A lysine on one of the target's β-strands is the landmark of this site, a positive charge beside a patch of hydrophobic side chains. The target is ribosomal RNA large subunit methyltransferase J from Bacteriovoracales, and the binder is a nanobody (VHH). All structures and binding effects here are computed, not measured.

Target sequence: MERLDKLLVDRGLVDTRSKAQQLIEEGVVLVDGIVVSKASLRTDSEDIVVNKKNIYVGRGAHKIEGALEDFQVDPAGMIVADVGASTGGFTEFVLEKGASKVFAIDVGHDQLAPKLREDDRVVNMEGTNIRELDSMNGTCDLAVVDLSFISLKLVLENILALLKDSGEAIVLIKPQFEVGKKNLNKQGVCKDQKVIEDTILDLYRWSNTMNYFIKGFSFCHIKGKTGNQEYFFHYDRKLSTHGITEMDLLNILENGQ

Starting nanobody: DVQLVESGGGLVQAGGSLRLSCAASGFTLSSHNMYWGRQAPGKGREWVSLIDNENNITAYASSVKGRFTISRDNAKNTLYLQMNNLKPEDTALYYCAKWGNKGPSGDGDSWGQGTQVTVSS

A model of the two together, with the target as the first chain:
Amino acid sequence: MERLDKLLVDRGLVDTRSKAQQLIEEGVVLVDGIVVSKASLRTDSEDIVVNKKNIYVGRGAHKIEGALEDFQVDPAGMIVADVGASTGGFTEFVLEKGASKVFAIDVGHDQLAPKLREDDRVVNMEGTNIRELDSMNGTCDLAVVDLSFISLKLVLENILALLKDSGEAIVLIKPQFEVGKKNLNKQGVCKDQKVIEDTILDLYRWSNTMNYFIKGFSFCHIKGKTGNQEYFFHYDRKLSTHGITEMDLLNILENGQ
Amino acid sequence: DVQLVESGGGLVQAGGSLRLSCAASGFTLSSHNMYWGRQAPGKGREWVSLIDNENNITAYASSVKGRFTISRDNAKNTLYLQMNNLKPEDTALYYCAKWGNKGPSGDGDSWGQGTQVTVSS
């Protein structure tokens, strides 16, 4: 096992240790698919990548990339609410795809990456509880949502209120925050596929009772850090009924699409 | 040379109104996201209302929605907060600030001295 900065040089990925340390600090080095910012990390991993084009401030960028492709949503020119912004992975990705403005909303502080805080297209709304924020006059074209430790049922009304009448939301479903504690193992993972399926169906049906209409459903292409499979609902305010059926939903769940 | 000067505070009875002003100098107010915040005695600072840099998109804390209105006059480089139907819970030092870079590097220069609003019951 060697220091990551030395390993980058030894494997010919970077010319010097000084440059390796700079790249690690800049967040462009992945070890086993995870960004590592500690140059002194000791590892023997064979999966070390330096790639500035696909390196984002957080894993969320890859999650939303897949969802945008699956749902064929183009954020170019859009005003986007990033709900649960964290380090800003979703924010960064939609900006790369041409979003005109992003409201980065998170209850936390000092999490948003410095380059995003300094970007004039980003309104840093850290320290904001979505449940205590008004509708912003329904100005957003798109909401992208990645929330932890809270059920979507508690916040979806506030999120959708941010949207124009023609607006859409791409909402990450994390079953581990929707099921009861009895359905989680010691690592906080729900491995019971039937429980996961029932949870997603419950959210689908609940959404219908609230008149929150779903256009699409997909698997998140990236598992959560603890190994949880995550999913997306695509909400569309233009709809007057769901755009997919329960049969469609179950078929997607069964076939892994 | 960046300076924000709040005015318009005072003592008012519950149900009353005040209009706060924030005169900005040393920068163009419309080029920045701007906000009003407040700090009640013994409490932390909280944001109250925000207006974005180009599109006049406004956001409000739900506790003031429908009662407070943020606006700006770009020709006068001045930010406003119209406060209607004031409640004792609105008693606080109100300040305007540039909403953007957060943290220690710019926070000392990013907000004004404040104007006191006191709402009697």
């Amino acid at each position: 096992m060697e220091r990551l900065d030395k390993l980058l040089v030894d494997r010919g990925l970077v010319d010097t240790r000084s440059k390796a340390q700079q790249l690690i600090e800049e967040g462009v080095v992945l070890v086993d698919g995870i960004v590592v910012s500690k140059a002194s990390l000791r590892t023997d991993s064979e999966d070390i990548v330096v790639n500035k084009k696909n390196i984002y401030v957080g894993r969320g960028a890859h999650k939303i990339e897949g969802a945008l492709e699956d749902f064929q949503v183009d954020p170019a020119g859009m005003i986007v609410a990033d709900v649960g912004a964290s380090t800003g992975g979703f924010t960064e990705f939609v900006l790369e795809k041409g979003a005109s403005k992003v409201f980065a909303i998170d209850v936390g502080h000092d999490q948003l990456a410095p380059k995003l805080r300094e970007d004039d297209r980003v309104v840093n709304m850290e320290g904001t509880n979505i449940r205590e924020l008004d509708s912003m006059n329904g100005t957003c074209d798109l909401a992208v949502v990645d929330l932890s430790f809270i059920s979507l049922k508690l916040v979806l009304e506030n999120i959708l209120a941010l949207l124009k009448d023609s607006g859409e939301a791409i909402v990450l479903i994390k079953p581990q925050f929707e099921v009861g504690k009895k359905n989680l193992n010691k690592q906080g993972v729900c491995k019971d596929q039937k429980v996961i399926e029932d949870t997603i169906l419950d959210l689908y049906r609940w959404s219908n009772t609230m008149n929150y209409f779903i256009k699409g459903f997909s698997f998140c292409h990236i598992k959560g850090k603890t190994g949880n499979q995550e999913y997306f609902f695509h909400y569309d305010r233009k709809l007057s009924t769901h755009g997919i059926t329960e049969m469609d939903l179950l078929n997607i769940l069964e076939n892994g699409q | 040379d960046v300076q924000l000067v709040e005015s318009g505070g005072g003592l008012v009875q519950a149900g009353g109104s005040l209009r706060l002003s924030c005169a900005a100098s040393g920068f163009t107010l419309s080029s920045h996201n701007m906000y009003w915040g407040r700090q009640a005695p013994g409490k932390g600072r909280e944001w109250v209302s925000l207006i974005d840099n180009e599109n006049n998109i406004t956001a409000y804390a739900s506790s003031v929605k429908g009662r407070f209105t943020i606006s700006r006059d770009n020709a006068k480089n001045t930010l406003y907060l119209q406060m209607n139907n004031l409640k004792p819970e609105d008693t606080a030092l109100y300040y305007c600030a540039k909403w953007g870079n957060k943290g220690p590097s710019g926070d000392g220069d990013s907000w004004g001295q404040g104007t006191q609003v006191t709402v009697s019951s």

Numbering runs sequentially along each chain, with no antibody scheme. In the starting design, which is the first lead, binder D52 and N53 engage that lysine, target K101. Binder N33 and L50 rest on target V123, while binder W99 lies against target N124 and M125. Framework residues add contacts around target T128 to D134.

## Mutant 1: T58V

The binder carrying T58V is predicted to bind less well than the current lead. This CDR2 threonine only grazes target M136 and N137, and valine does the same, so the contacts don't explain the drop. Valine keeps the shape but lacks the hydroxyl, which may matter to the binder's own structure or solvation.

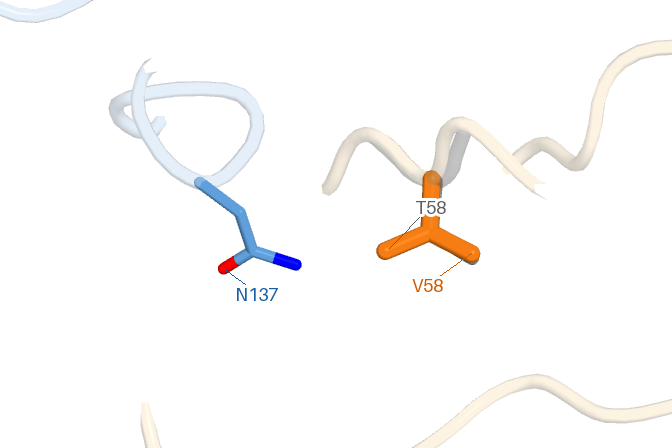
T58V near target N137, with the old side chain in gray, the new one in orange and the target in blue. These views use one predicted model apiece and draw its polar contacts as dashes; the description keeps to bonds found in a majority of the models.

## Mutant 2: L50Y and T58N

With L50Y and T58N, the modelled interface is far worse than the lead's. In CDR2, tyrosine keeps leucine's contact with target V123 and adds target F103, while N58 stays peripheral. Elsewhere, hydrogen bonds go missing from binder N53 to target K101 and from the binder Y60 backbone to target D134, and binder I57 leaves target I79. The larger ring may displace its neighbours, though either change could be responsible.

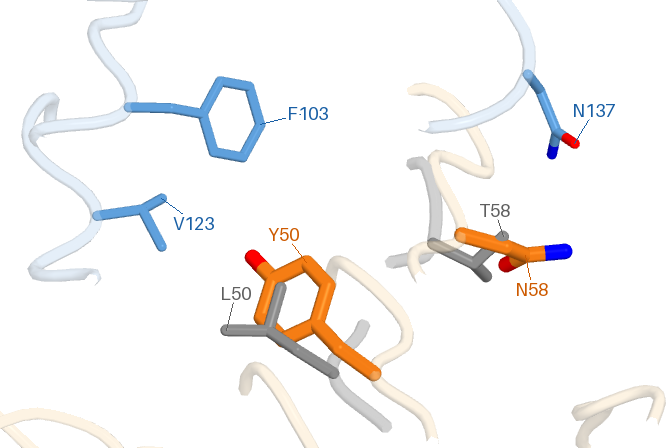
L50Y and T58N with target F103, V123 and N137.

## Mutant 3: A59G and G100N

As a result of A59G and G100N, much of the predicted affinity is lost. In the lead, CDR2's A59 sits against target M136, and CDR3's G100 skims target R117 and N124. The mutant cannot be placed reliably on the target. Removing the alanine methyl could cost packing, and replacing glycine could strain CDR3, but the two effects can't be separated.

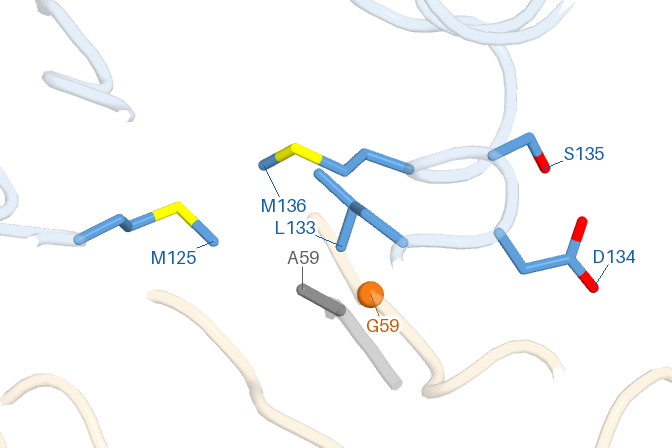
A59G with target M125 and L133 through M136.

## Mutant 4: T58M

Introducing T58M sharply lowers the expected affinity. Despite its length, methionine makes only the same glancing contact with target M136 and N137, so again the contacts offer no explanation. Alongside T58V, this suggests that extra hydrophobicity here is a poor trade for threonine.

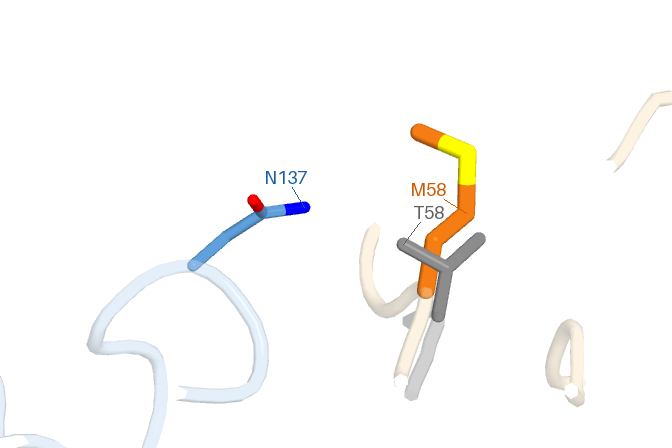
T58M beside target N137.

## Mutant 5: N53H and A59P

N53H with A59P is predicted to weaken binding greatly. These CDR2 changes replace the residue that hydrogen bonds to target K101 and the one that rests on target M136, and no dependable complex emerges. Proline restricts the backbone and removes its NH, which could disturb the pairing of neighbouring binder Y60 with target D134. The histidine may also contribute.

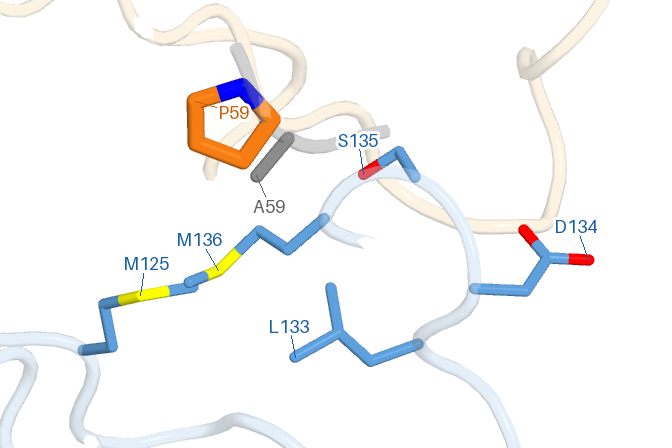
A59P with target M125 and the L133 to M136 stretch.

## Mutant 6: N33A and N55W

Carrying N33A and N55W, the binder falls far short of the lead in predicted binding. CDR1's N33 had been lying against target V123, whereas CDR2's N55 hardly reached target K101. The new binding position is too uncertain to read contacts from. Lost packing at 33, tryptophan's bulk at 55, or both could be the cause.

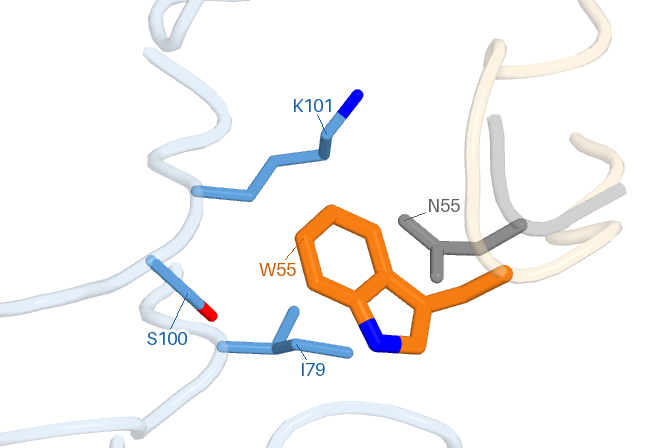
N55W with target I79, S100 and K101.

## Mutant 7: I57L

The computed interface for I57L is much worse than the lead's. This CDR2 isoleucine nestles among target I79, F103 and T139, and with leucine no convincing bound arrangement is found. The two residues have the same size but branch at different carbons, so the patch probably selects for shape as well as hydrophobicity.

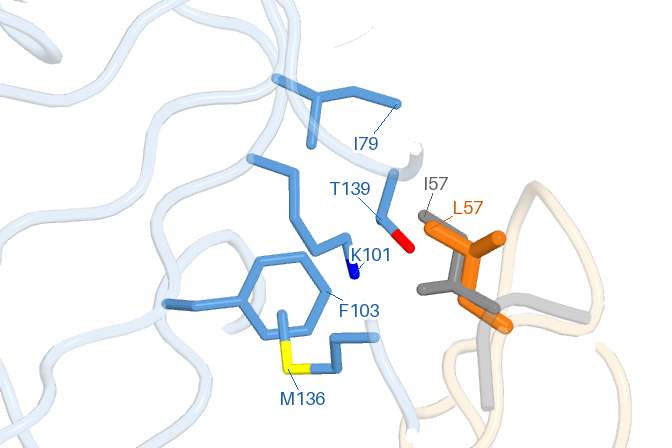
I57L among target I79, K101, F103, M136 and T139.

## Mutant 8: D52G

D52G costs a great deal of predicted affinity. The CDR2 aspartate lies against target K101 and forms a salt bridge with it. Glycine can do neither, and the binder settles into a different position, with G52 just brushing target S135. The charge pair likely helps set the binder's orientation.

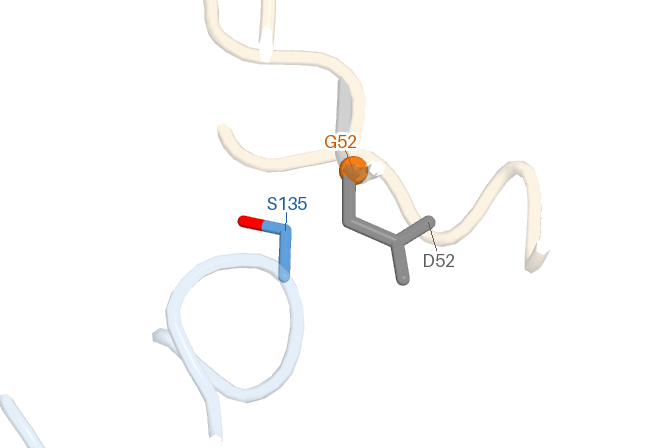
D52G near target S135, with the old binder laid onto the new pose.

## Mutant 9: N53Y and K102Q

Putting N53Y and K102Q into the binder decreases its modelled affinity. Position 53 trades its hydrogen bond to target K101 for packing against target D120. In CDR3, K102 lightly touches target D110, R117, N124 and E126, while glutamine brushes only D110 and N124. The lost hydrogen bond may matter, as may removing a positive charge near acidic residues.

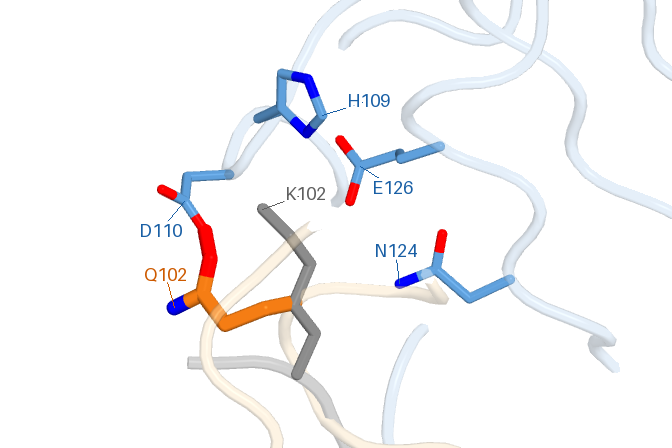
K102Q with target H109, D110, N124 and E126.

## Mutant 10: D52E

D52E is predicted to leave binding about the same. Glutamate preserves the salt bridge to target K101 and reaches target F103, and binder E54 now pairs with the lysine too. In exchange, binder W47 loses its hydrogen bond and packing with target T128, and binder L50 comes off target V123. Gains and losses appear to cancel, and the starting design remains the lead.

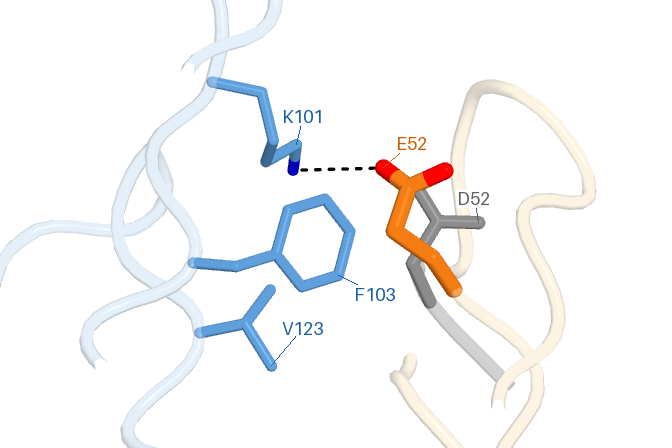
D52E with target K101, F103 and V123.

## Mutant 11: N55F and W99S

The binder with N55F and W99S far outperforms the lead in predicted binding, and both changes carry forward. Where N55 scarcely met the target, F55 lies against target I79, S100 and K101. A phenyl ring plausibly suits the isoleucine and the lysine's hydrocarbon stem.

In CDR3, serine gives up tryptophan's packing against target N124 and M125 and its hydrogen bond to the N124 backbone, and only grazes target D120. Binder Y35 now bonds to that backbone, binder N33 bonds to the backbone of target V122, and binder K102 meets target D110. Removing bulk may let CDR1 settle closer, but neither change is tested alone.

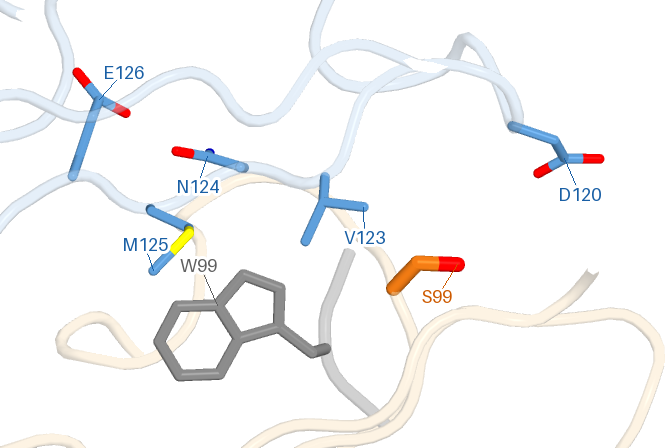
W99S with target D120 and V123 through E126.

## Mutant 12: N101D

The modelled interface for N101D is about equal to the current lead's, so the change is not kept. CDR3's N101 hydrogen bonds through its backbone to target R117, whereas aspartate only skims target R117 and N124. No salt bridge forms despite the nearby arginine, and the lost bond seems to count for little.

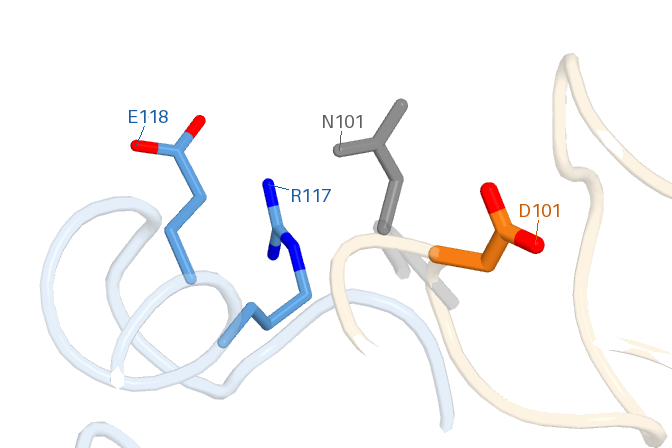
N101D with target R117 and E118.

## Mutant 13: D109F

As a result of D109F, predicted affinity is gained, and this becomes the lead. The CDR3 aspartate had no stable contact with the target, but phenylalanine presses against target N124, as binder Y35 now does too. Binder N101 exchanges its backbone bond to target R117 for a hydrogen bond and packing with target E118, while binder K102 leaves target D110. The ring probably helps by covering surface that a short, charged side chain left open.

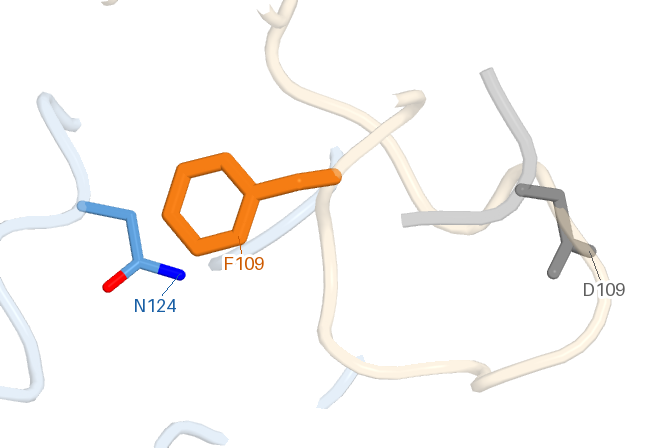
D109F beside target N124, with the old binder laid onto the new pose.

## Mutant 14: L50W

Introducing L50W drastically reduces the expected affinity. In the current lead, binder L50 fits against target V123 and M125, but the tryptophan version yields no trustworthy complex. An indole is probably too large for this central position.

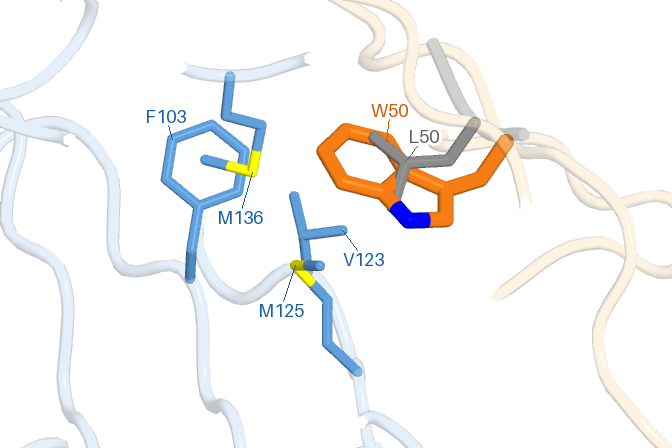
L50W with target F103, V123, M125 and M136.

## Mutant 15: N101S and F109Y

N101S together with F109Y is predicted to weaken binding severely. Binder N101 had hydrogen bonds to target R117 and E118 and lay against the latter, while serine holds no lasting contact. Y109 stays on target N124 and adds a hydrogen bond to its backbone, but binder Y35 loses its packing there. The new bond apparently fails to offset the losses, and the blame can't be assigned to one change.

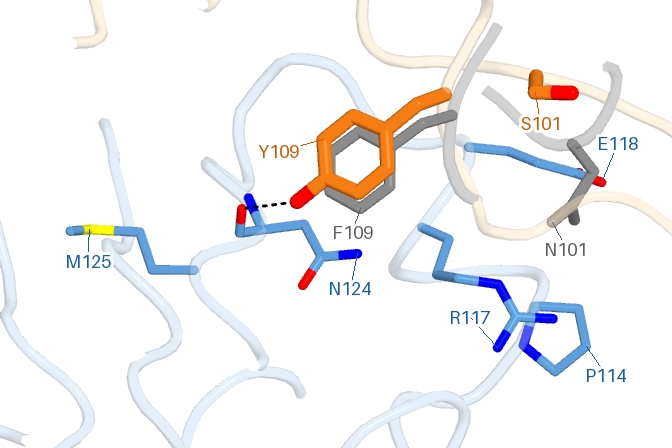
N101S and F109Y with target P114, R117, E118, N124 and M125.

## Mutant 16: S99Q

The binder carrying S99Q beats the current lead in computed binding and replaces it. Serine only brushed target R117 and D120. Glutamine hydrogen bonds to the backbones of target R117, V122 and N124 and rests against N124. Binder N101 now meets target E118 through a backbone hydrogen bond in place of its earlier bond and packing. Glutamine's amide can both donate and accept hydrogen bonds, and it seems to have the reach that serine lacks.

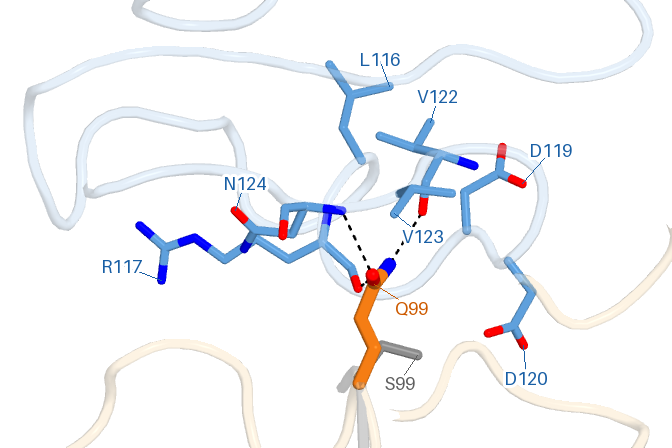
S99Q with target R117, D120, V122, V123 and N124.

## Mutant 17: L50F

The predicted interface for L50F is worse than the lead's, so leucine stays. Phenylalanine retains the contacts with target V123 and M125 and adds target F103 and M136, while binder Y35 gains contact with target V123. Those additions don't explain a decline. Crowding is a reasonable guess, consistent with the tyrosine and tryptophan mutants.

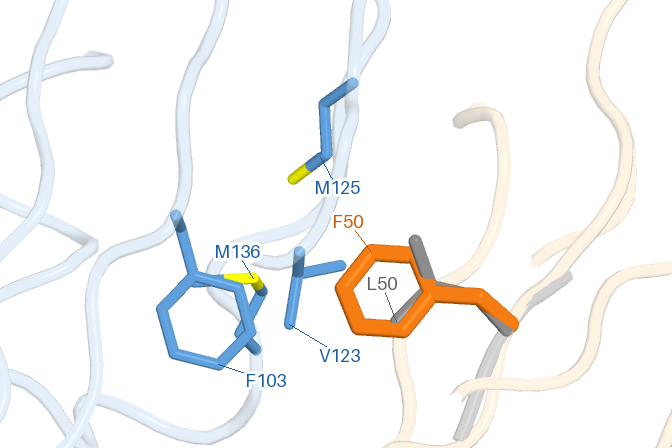
L50F with target F103, V123, M125 and M136.

## What this target wants

The best design overall is mutant 16, which differs from the start by N55F, W99Q and D109F and is predicted to bind far better, with a confidently modelled interface.

Its sequence: DVQLVESGGGLVQAGGSLRLSCAASGFTLSSHNMYWGRQAPGKGREWVSLIDNEFNITAYASSVKGRFTISRDNAKNTLYLQMNNLKPEDTALYYCAKQGNKGPSGDGFSWGQGTQVTVSS

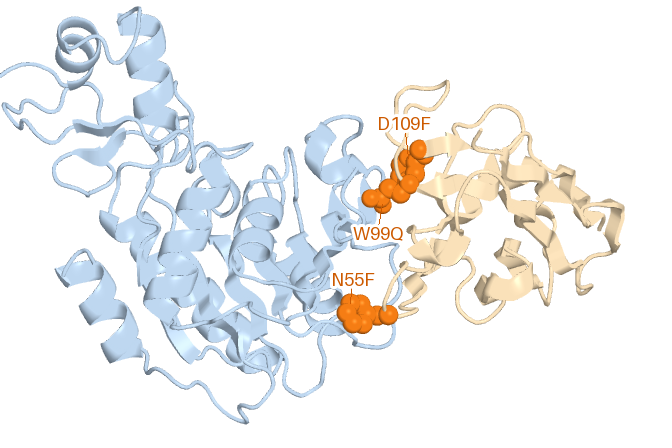
The whole final complex, with the target in pale blue, the binder in pale orange and the side chains that differ from the start as orange spheres.

Around target K101, the predictions favor an acid at binder position 52, either aspartate or glutamate, accompanied in the best design by hydrogen-bonding N53 and aromatic F55. On the hydrophobic patch they favor closely fitted aliphatic residues: binder L50 on target V123 and M125, I57 on target I79, F103 and T139, and A59 on target M136.

Along target V122 to N124, they favor polar groups that reach the backbone, supplied by binder Q99, N33 and Y35, with a phenyl ring at binder 109 covering target N124. The framework contacts are retained but never varied directly: binder W47 on target M125, T128 and L133, binder Y60 and S62 pairing with the backbones of target D134 and E132, and binder K65 forming a salt bridge with target D134.

The predictions argue against aromatics at binder 50, glycine at 52, leucine at 57 and hydrophobic replacements for T58. Changes at binder 33, 53 and 59 also fare poorly, though only ever as part of a pair. Overall, they favor keeping the snug hydrophobic centre and adding packing and backbone hydrogen bonds around it.